Student: The target is a Knr4/Smi1-like domain-containing protein from Ajellomycetaceae.

Target sequence: MPYADPMEAGPSNSDSNSTFSPNKEAIKADIEALRSAFASRCVDPPLGWPAIHAFESRYGIILPEPYRTFVAEVASGCRDGPPEYGLNTLSNCCNRDDPDMARLALPFPLTKKWLWEDSPEPPEGFPSSAIGQDGEADIFGRGCLDLGTEGCGMDWYLIITGQQRGQIWLLTGEGAVPFGELFESMKVQPGFAGWALHWAAGKELMGSDEEYSM

Starting minibinder: MKLYDRIKRLLEKSESALQKQIALFIAYEYMKRKYPGNRYLDEAHEVIKKLAEIVSYRYPGSPEERERDFEENMEKLRKVVEKIEKLGAEEAQ

Structure prediction before any mutation:
């Protein structure tokens, strides 16, 4: 008895060829650029998809692309960078305030640049559960992975959970700033690919060449 | 213009504690790139790390202590940067 399975009843060939997914092609293009940029670097071996799925199941999260495919297929870390002191392997991306990665699935509490010097109180909408007993907002302890340091307490984080998912942020004791928002003149591709390719092109992650070209 | 004067000007243009810390980091990275392997780079790095602590929002001292510490370490920075620049000029000959 012939079954009109949607997968087999005529549309299976058209499904695979009839629809172009810009997000899937953008991820593929980013991965190919990242693969080229890291080909000559001292990388740690990629983890493979089973390890990525196990990590995601253990912590109840899904890693943002293209970082997810990058660590599965290209490299799990890189001692050359980015940033200055190397790209942490996925197993070493624990936050300083969440060493067991227990809060990866909780949303990162910021949606815009925040400096303690400008506003000692938490921004509007900051979750009360992220405020410690001393009244200090905890921006390091949830929803993000520490990708590595520039030194001097200036660390780059990949946001995993929350409104800023997929973005790269510089987190410091002075506050937190999205990649590309450190100076007004910066123009960057956001996210892991933009950040890593910016570094690979020899460009300053934390500044504008225009401000320091003199 | 001397390298130290360029670094000092960059710090003076910086408005926030974070911007000052970034200026210090960028100055160090510039010296690393321009004078690779210079034996004074490690000393410059230590002075720059100390300056980054001094300009921090969370510096534990009084404003007067911060100003004194900053002036003292800017003088240390001037001396080491001049050594870096002098050695770099001699090696280019």
């Amino acid at each position: 008895m012939p079954y009109a399975d949607p997968m087999e009843a005529g549309p299976s060939n058209s499904d695979s060829n009839s629809t172009f997914s810009p997000n899937k092609e953008a991820i593929k293009a980013d991965i190919e650029a990242l693969r080229s940029a890291f080909a000559s670097r001292c990388v740690d071996p990629p983890l493979g998809w089973p390890a990525i799925h196990a990590f995601e199941s253990r912590y109840g999260i899904i890693l943002p692309e293209p970082y997810r495919t990058f660590v599965a297929e290209v490299a799990s870390g890189c001692r050359d960078g980015p940033p200055e002191y190397g790209l942490n392997t996925l197993s070493n991306c624990c936050n300083r305030d969440d060493p067991d990665m227990a809060r990866l699935a909780l949303p990162f509490p910021l949606t815009k640049k925040w400096l303690w010097e400008d506003s000692p109180e938490p921004p509007e909408g900051f979750p009360s559960s992220a405020i410690g007993q001393d009244g200090e907002a905890d921006i390091f302890g949830r929803g993000c992975l520490d990708l590595g340091t520039e030194g001097c307490g200036m660390d780059w984080y990949l946001i995993i959970t929350g409104q800023q998912r997929g973005q790269i942020w510089l987190l410091t004791g002075e506050g937190a700033v999205p990649f590309g928002e450190l100076f007004e003149s910066m123009k960057v591709q956001p996210g892991f690919a933009g950040w890593a390719l910016h570094w690979a092109a020899g460009k300053e992650l934390m500044g504008s060449d225009e401000e320091y070209s003199m | 213009m001397k390298l130290y004067d360029r670094i000092k000007r960059l710090l003076e243009k910086s408005e926030s504690a974070l911007q000052k810390q970034i200026a210090l980091f960028i100055a160090y990275e510039y010296m690393k790139r321009k004078y690779p392997g210079n034996r004074y780079l490690d000393e410059a790095h230590e002075v720059i790390k100390k300056l980054a602590e001094i300009v921090s929002y969370r510096y534990p001292g009084s404003p007067e202590e911060r100003e004194r510490d900053f002036e003292e370490n800017m003088e240390k920075l001037r001396k080491v940067v001049e050594k870096i620049e002098k050695l770099g000029a001699e090696e280019a000959q």

Tutor: All structures and outcomes here are computed rather than measured, so real binding may differ.

Student: The first step is L10K+Y57F. Binder L10 rests on target Y212, and binder Y57 on target W116 and E117. Is the prediction stronger binding, weaker binding or no change?

Tutor: No change, so the start remains the working design. K10 shifts to target F183 and E211, while binder L3, I7 and Y30 cover target Y212, perhaps compensating. F57 keeps tyrosine's contacts.

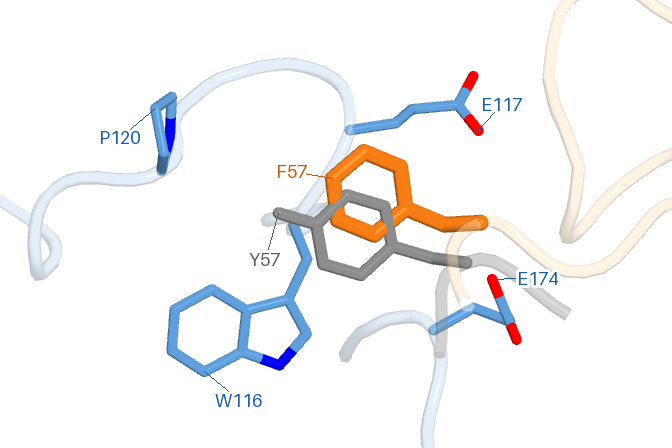
Y57F, with the old side chain gray, the new one orange, and target W116, E117, P120 and E174 blue. Only one of the repeated predictions is pictured each time, with dashes for its possible hydrogen bonds; the discussion ignores those that don't recur across predictions.

Student: Binder R58 forms a salt bridge with target E136 and a hydrogen bond to target G173's backbone. Say whether R58K hurts or helps predicted binding.

Tutor: Neither, and R58 stays. Lysine only grazes target W116 and G173, suggesting those bonds contribute little.

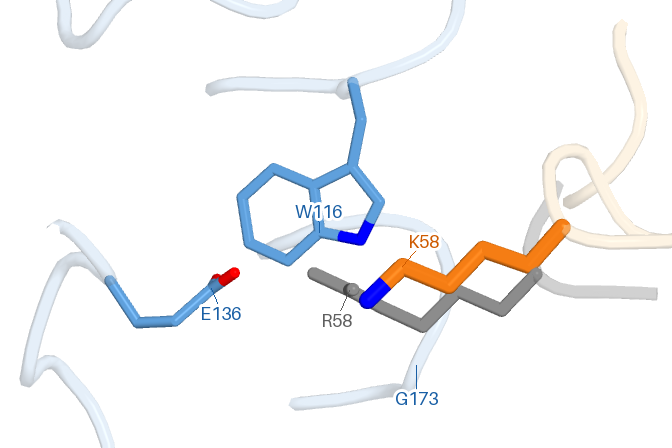
R58K beside target W116, E136 and G173.

Student: Binder K49, in helix 3, lies against target C152. Does K49R improve or worsen modelled binding?

Tutor: It looks neutral, so K49 remains. Arginine finds no lasting partner on the target, so that contact seems dispensable.

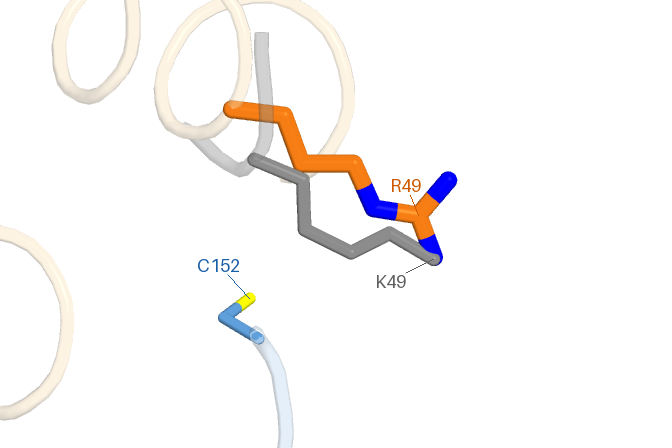
K49R near target C152.

Student: L10R replaces the helix 1 leucine on target Y212. Stronger, weaker or unchanged?

Tutor: Predicted binding is unchanged, and L10 stays. Arginine merely brushes target E211 and Y212. As with lysine, losing leucine appears to cost little.

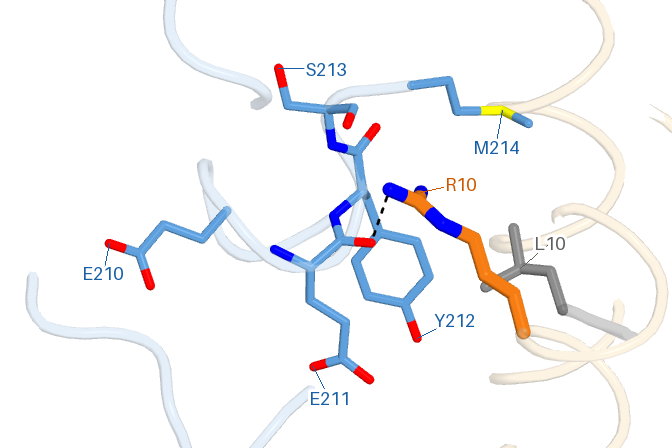
L10R alongside target E211, Y212 and M214.

Student: Binder R6 touches target M214 and hydrogen-bonds to its backbone, while binder I26 meets target E204 and Y212. Does R6K+I26V hurt or help?

Tutor: Neither, by prediction, so the pair is set aside. K6 loses the hydrogen bond, but both residues keep their packing partners, which may suffice.

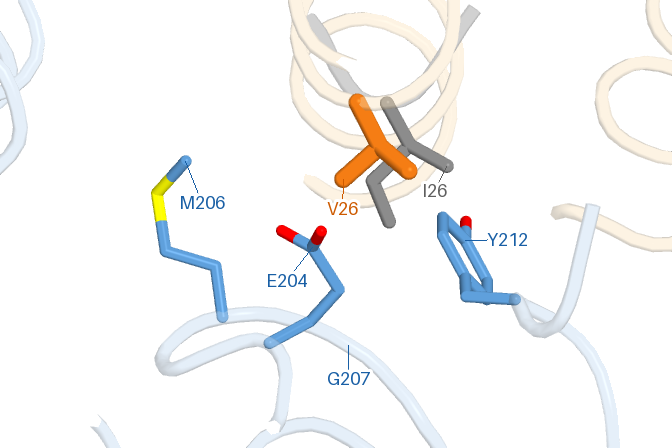
I26V among target E204, M206 and Y212.

Student: Can you tell me whether Y57F alone, in the binder loop against target W116 and E117, improves or worsens binding?

Tutor: The prediction is neutral, and Y57 stays. Phenylalanine keeps both contacts and the backbone hydrogen bond to target E174, and adds target P120. The hydroxyl seems unnecessary.

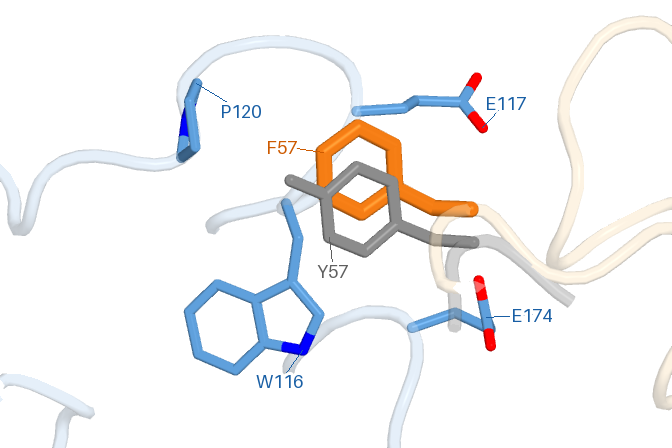
Y57F with target W116, E117, P120 and E174.

Student: Binder L18, early in helix 2, sits on T172 in a target strand. Sort L18A: stronger, weaker or no change?

Tutor: Far weaker in the prediction, so it is dropped. No reliable bound arrangement emerges, leaving its contacts unknown. Alanine may be too small to fill leucine's place.

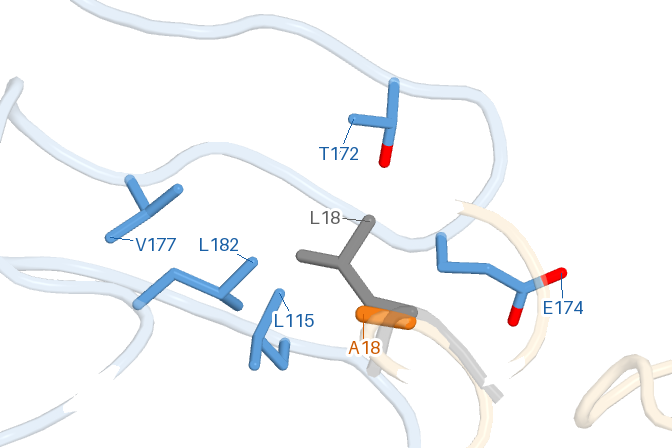
L18A near target L115, T172 and L182.

Student: Does L18N, at that same contact with target T172, hurt or help?

Tutor: It badly hurts predicted binding, again with no dependable placement, so L18 stays. Asparagine is nearer leucine's size but polar, suggesting this site needs nonpolar bulk.

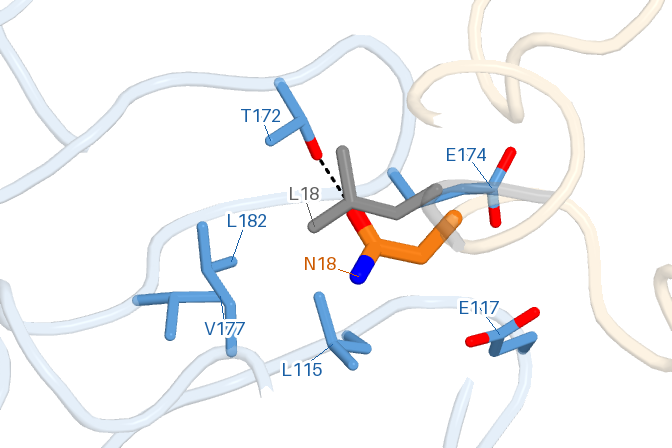
L18N near target L115, T172, E174 and L182.

Student: Binder S16, in a loop, skims target L115 and E117, and binder K32 forms a salt bridge with target E84. Does S16N+K32R improve or worsen things?

Tutor: It improves predicted binding and becomes the working design. N16 still makes only slight contact, R32 keeps the bridge, and binder R33 gains another to target E84. That extra charge pairing may explain it, though neither substitution can be credited alone.

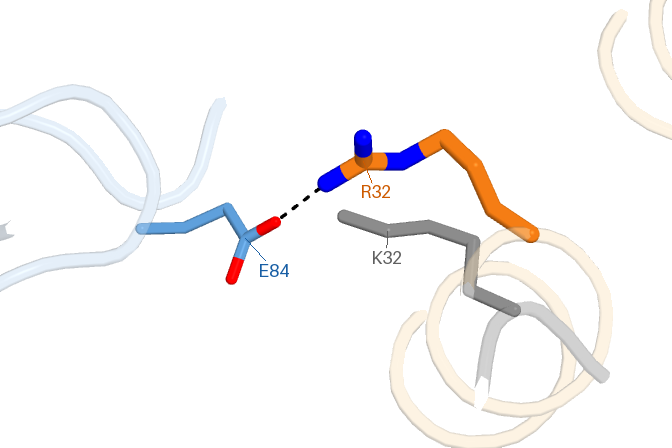
K32R beside target E84.

Student: In helix 2, binder F25 leans on target M154, and binder A27 scarcely reaches target M214. Is F25D+A27Q stronger, weaker or unchanged?

Tutor: No change is predicted, so neither carries forward. D25 touches target C152 and M154 but nears the like-charged target E150, and Q27 grazes target Y212. Binder A17 gains contact with target E174, while binder R6 loses its hydrogen bond. The contacts don't explain why so drastic a swap is tolerated.

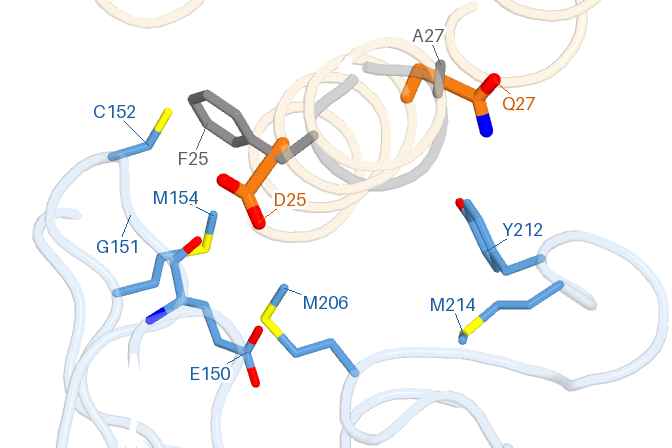
F25D+A27Q with target E150, C152, M154, Y212 and M214.

Student: Binder I22, also in helix 2, presses against target M154, L182 and M206. Say whether I22A hurts or helps.

Tutor: It helps predicted binding greatly and joins the working design. A22 meets target F183 and M206, while binder N16, L18 and Q19 gain contacts with target L115, G175 and L182, respectively. The smaller side chain probably lets the helix settle closer.

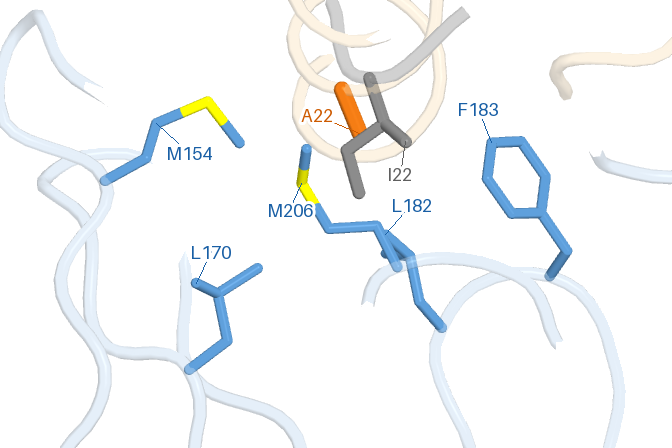
I22A among target M154, L182, F183 and M206.

Student: Binder Q19 now rests on target L182 and F183, hydrogen-bonding to the former's backbone. Does Q19Y improve or worsen binding?

Tutor: It sharply worsens modelled binding, so Q19 stays. Tyrosine keeps those contacts, touches target L115 and hydrogen-bonds to target K113, while binder I26 loses target M214. The contacts don't readily explain the drop, though the ring might disturb the helix's seating.

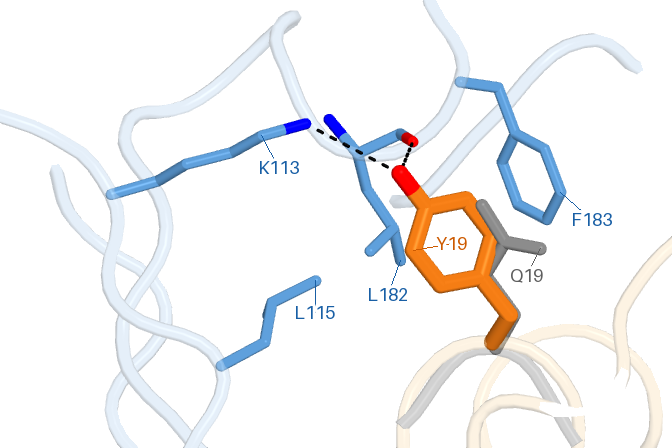
Q19Y with target K113, L115, L182 and F183.

Student: Binder Q21 lies against target E174, and binder Y28 just reaches target Y85. Where does Q21D+Y28V fall: stronger, weaker or unchanged?

Tutor: It is predicted to be much weaker and is discarded. The binder cannot be placed with confidence. Aspartate might repel target E174, but losing the tyrosine could also matter.

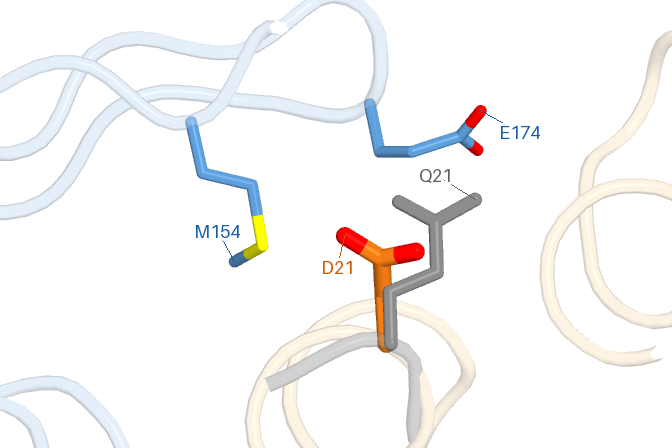
Q21D, laid onto the earlier design's pose, near target M154 and E174.

Student: Binder E29, further along helix 2, touches target E84 and lies near target E150 and E204. Does E29H hurt or help?

Tutor: It helps computed binding and enters the working design. Histidine nestles against target E84, Y85 and E150, hydrogen-bonding to E150's backbone. Removing a negative charge from this acidic patch likely relieves repulsion, although binder L18 and I26 lose some packing.

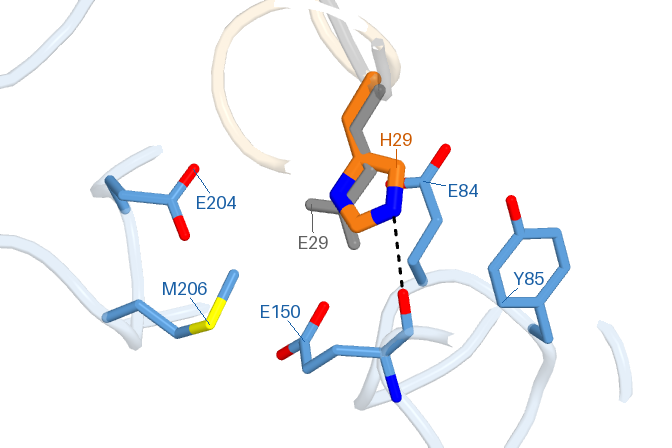
E29H among target E84, Y85, E150 and E204.

Student: Binder K13 forms a salt bridge with target E211 and touches target Y212, while binder R33 pairs with target E84. Does K13T+R33H improve or worsen binding?

Tutor: Neither; it looks neutral in the prediction and is not kept. T13 hardly touches target Y212, and H33 hydrogen-bonds to target E84. Binder H29 loses target Y85, but binder L18 and I26 gain target E174 and Y212, respectively, perhaps offsetting the lost bridges.

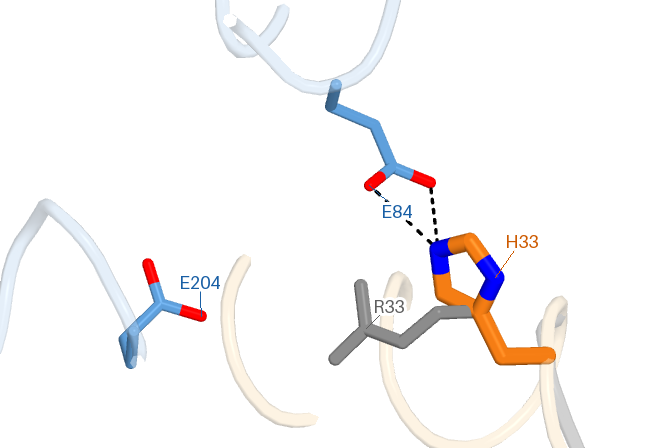
R33H beside target E84 and E204.

Student: Which design ranks best overall?

Tutor: The one carrying S16N+I22A+E29H+K32R, with a confidently modelled interface and far better predicted binding than the start.

Its sequence: MKLYDRIKRLLEKSENALQKQAALFIAYHYMRRKYPGNRYLDEAHEVIKKLAEIVSYRYPGSPEERERDFEENMEKLRKVVEKIEKLGAEEAQ

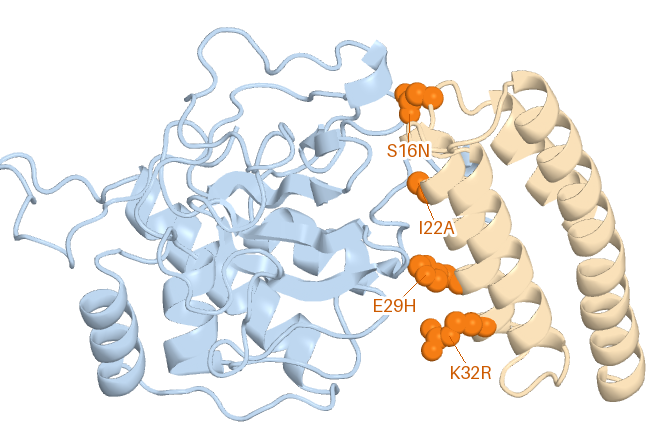
The final complex, with the target pale blue, the binder pale orange and the side chains of S16N+I22A+E29H+K32R as orange spheres.

Student: What does this target want from a binder?

Tutor: The predictions favor a closely seated helix 2, with leucine at binder position 18 against target L115, T172 and L182, glutamine at 19 reaching target L182's backbone, and a small alanine at 22 against target F183 and M206. Around target E84, they favor histidine over glutamate at binder position 29, with positive or hydrogen-bonding side chains at 32 and 33. Binder position 57 accepts either tyrosine or phenylalanine, and 6, 10, 13, 25, 26, 27, 49 and 58 tolerate the substitutions tried.

In the binder, the predictions argue against a small or polar residue at 18, a large ring at 19, extra bulk at 22 and an acid at 29. They also favor keeping Q21 and Y28, though their separate roles remain unresolved.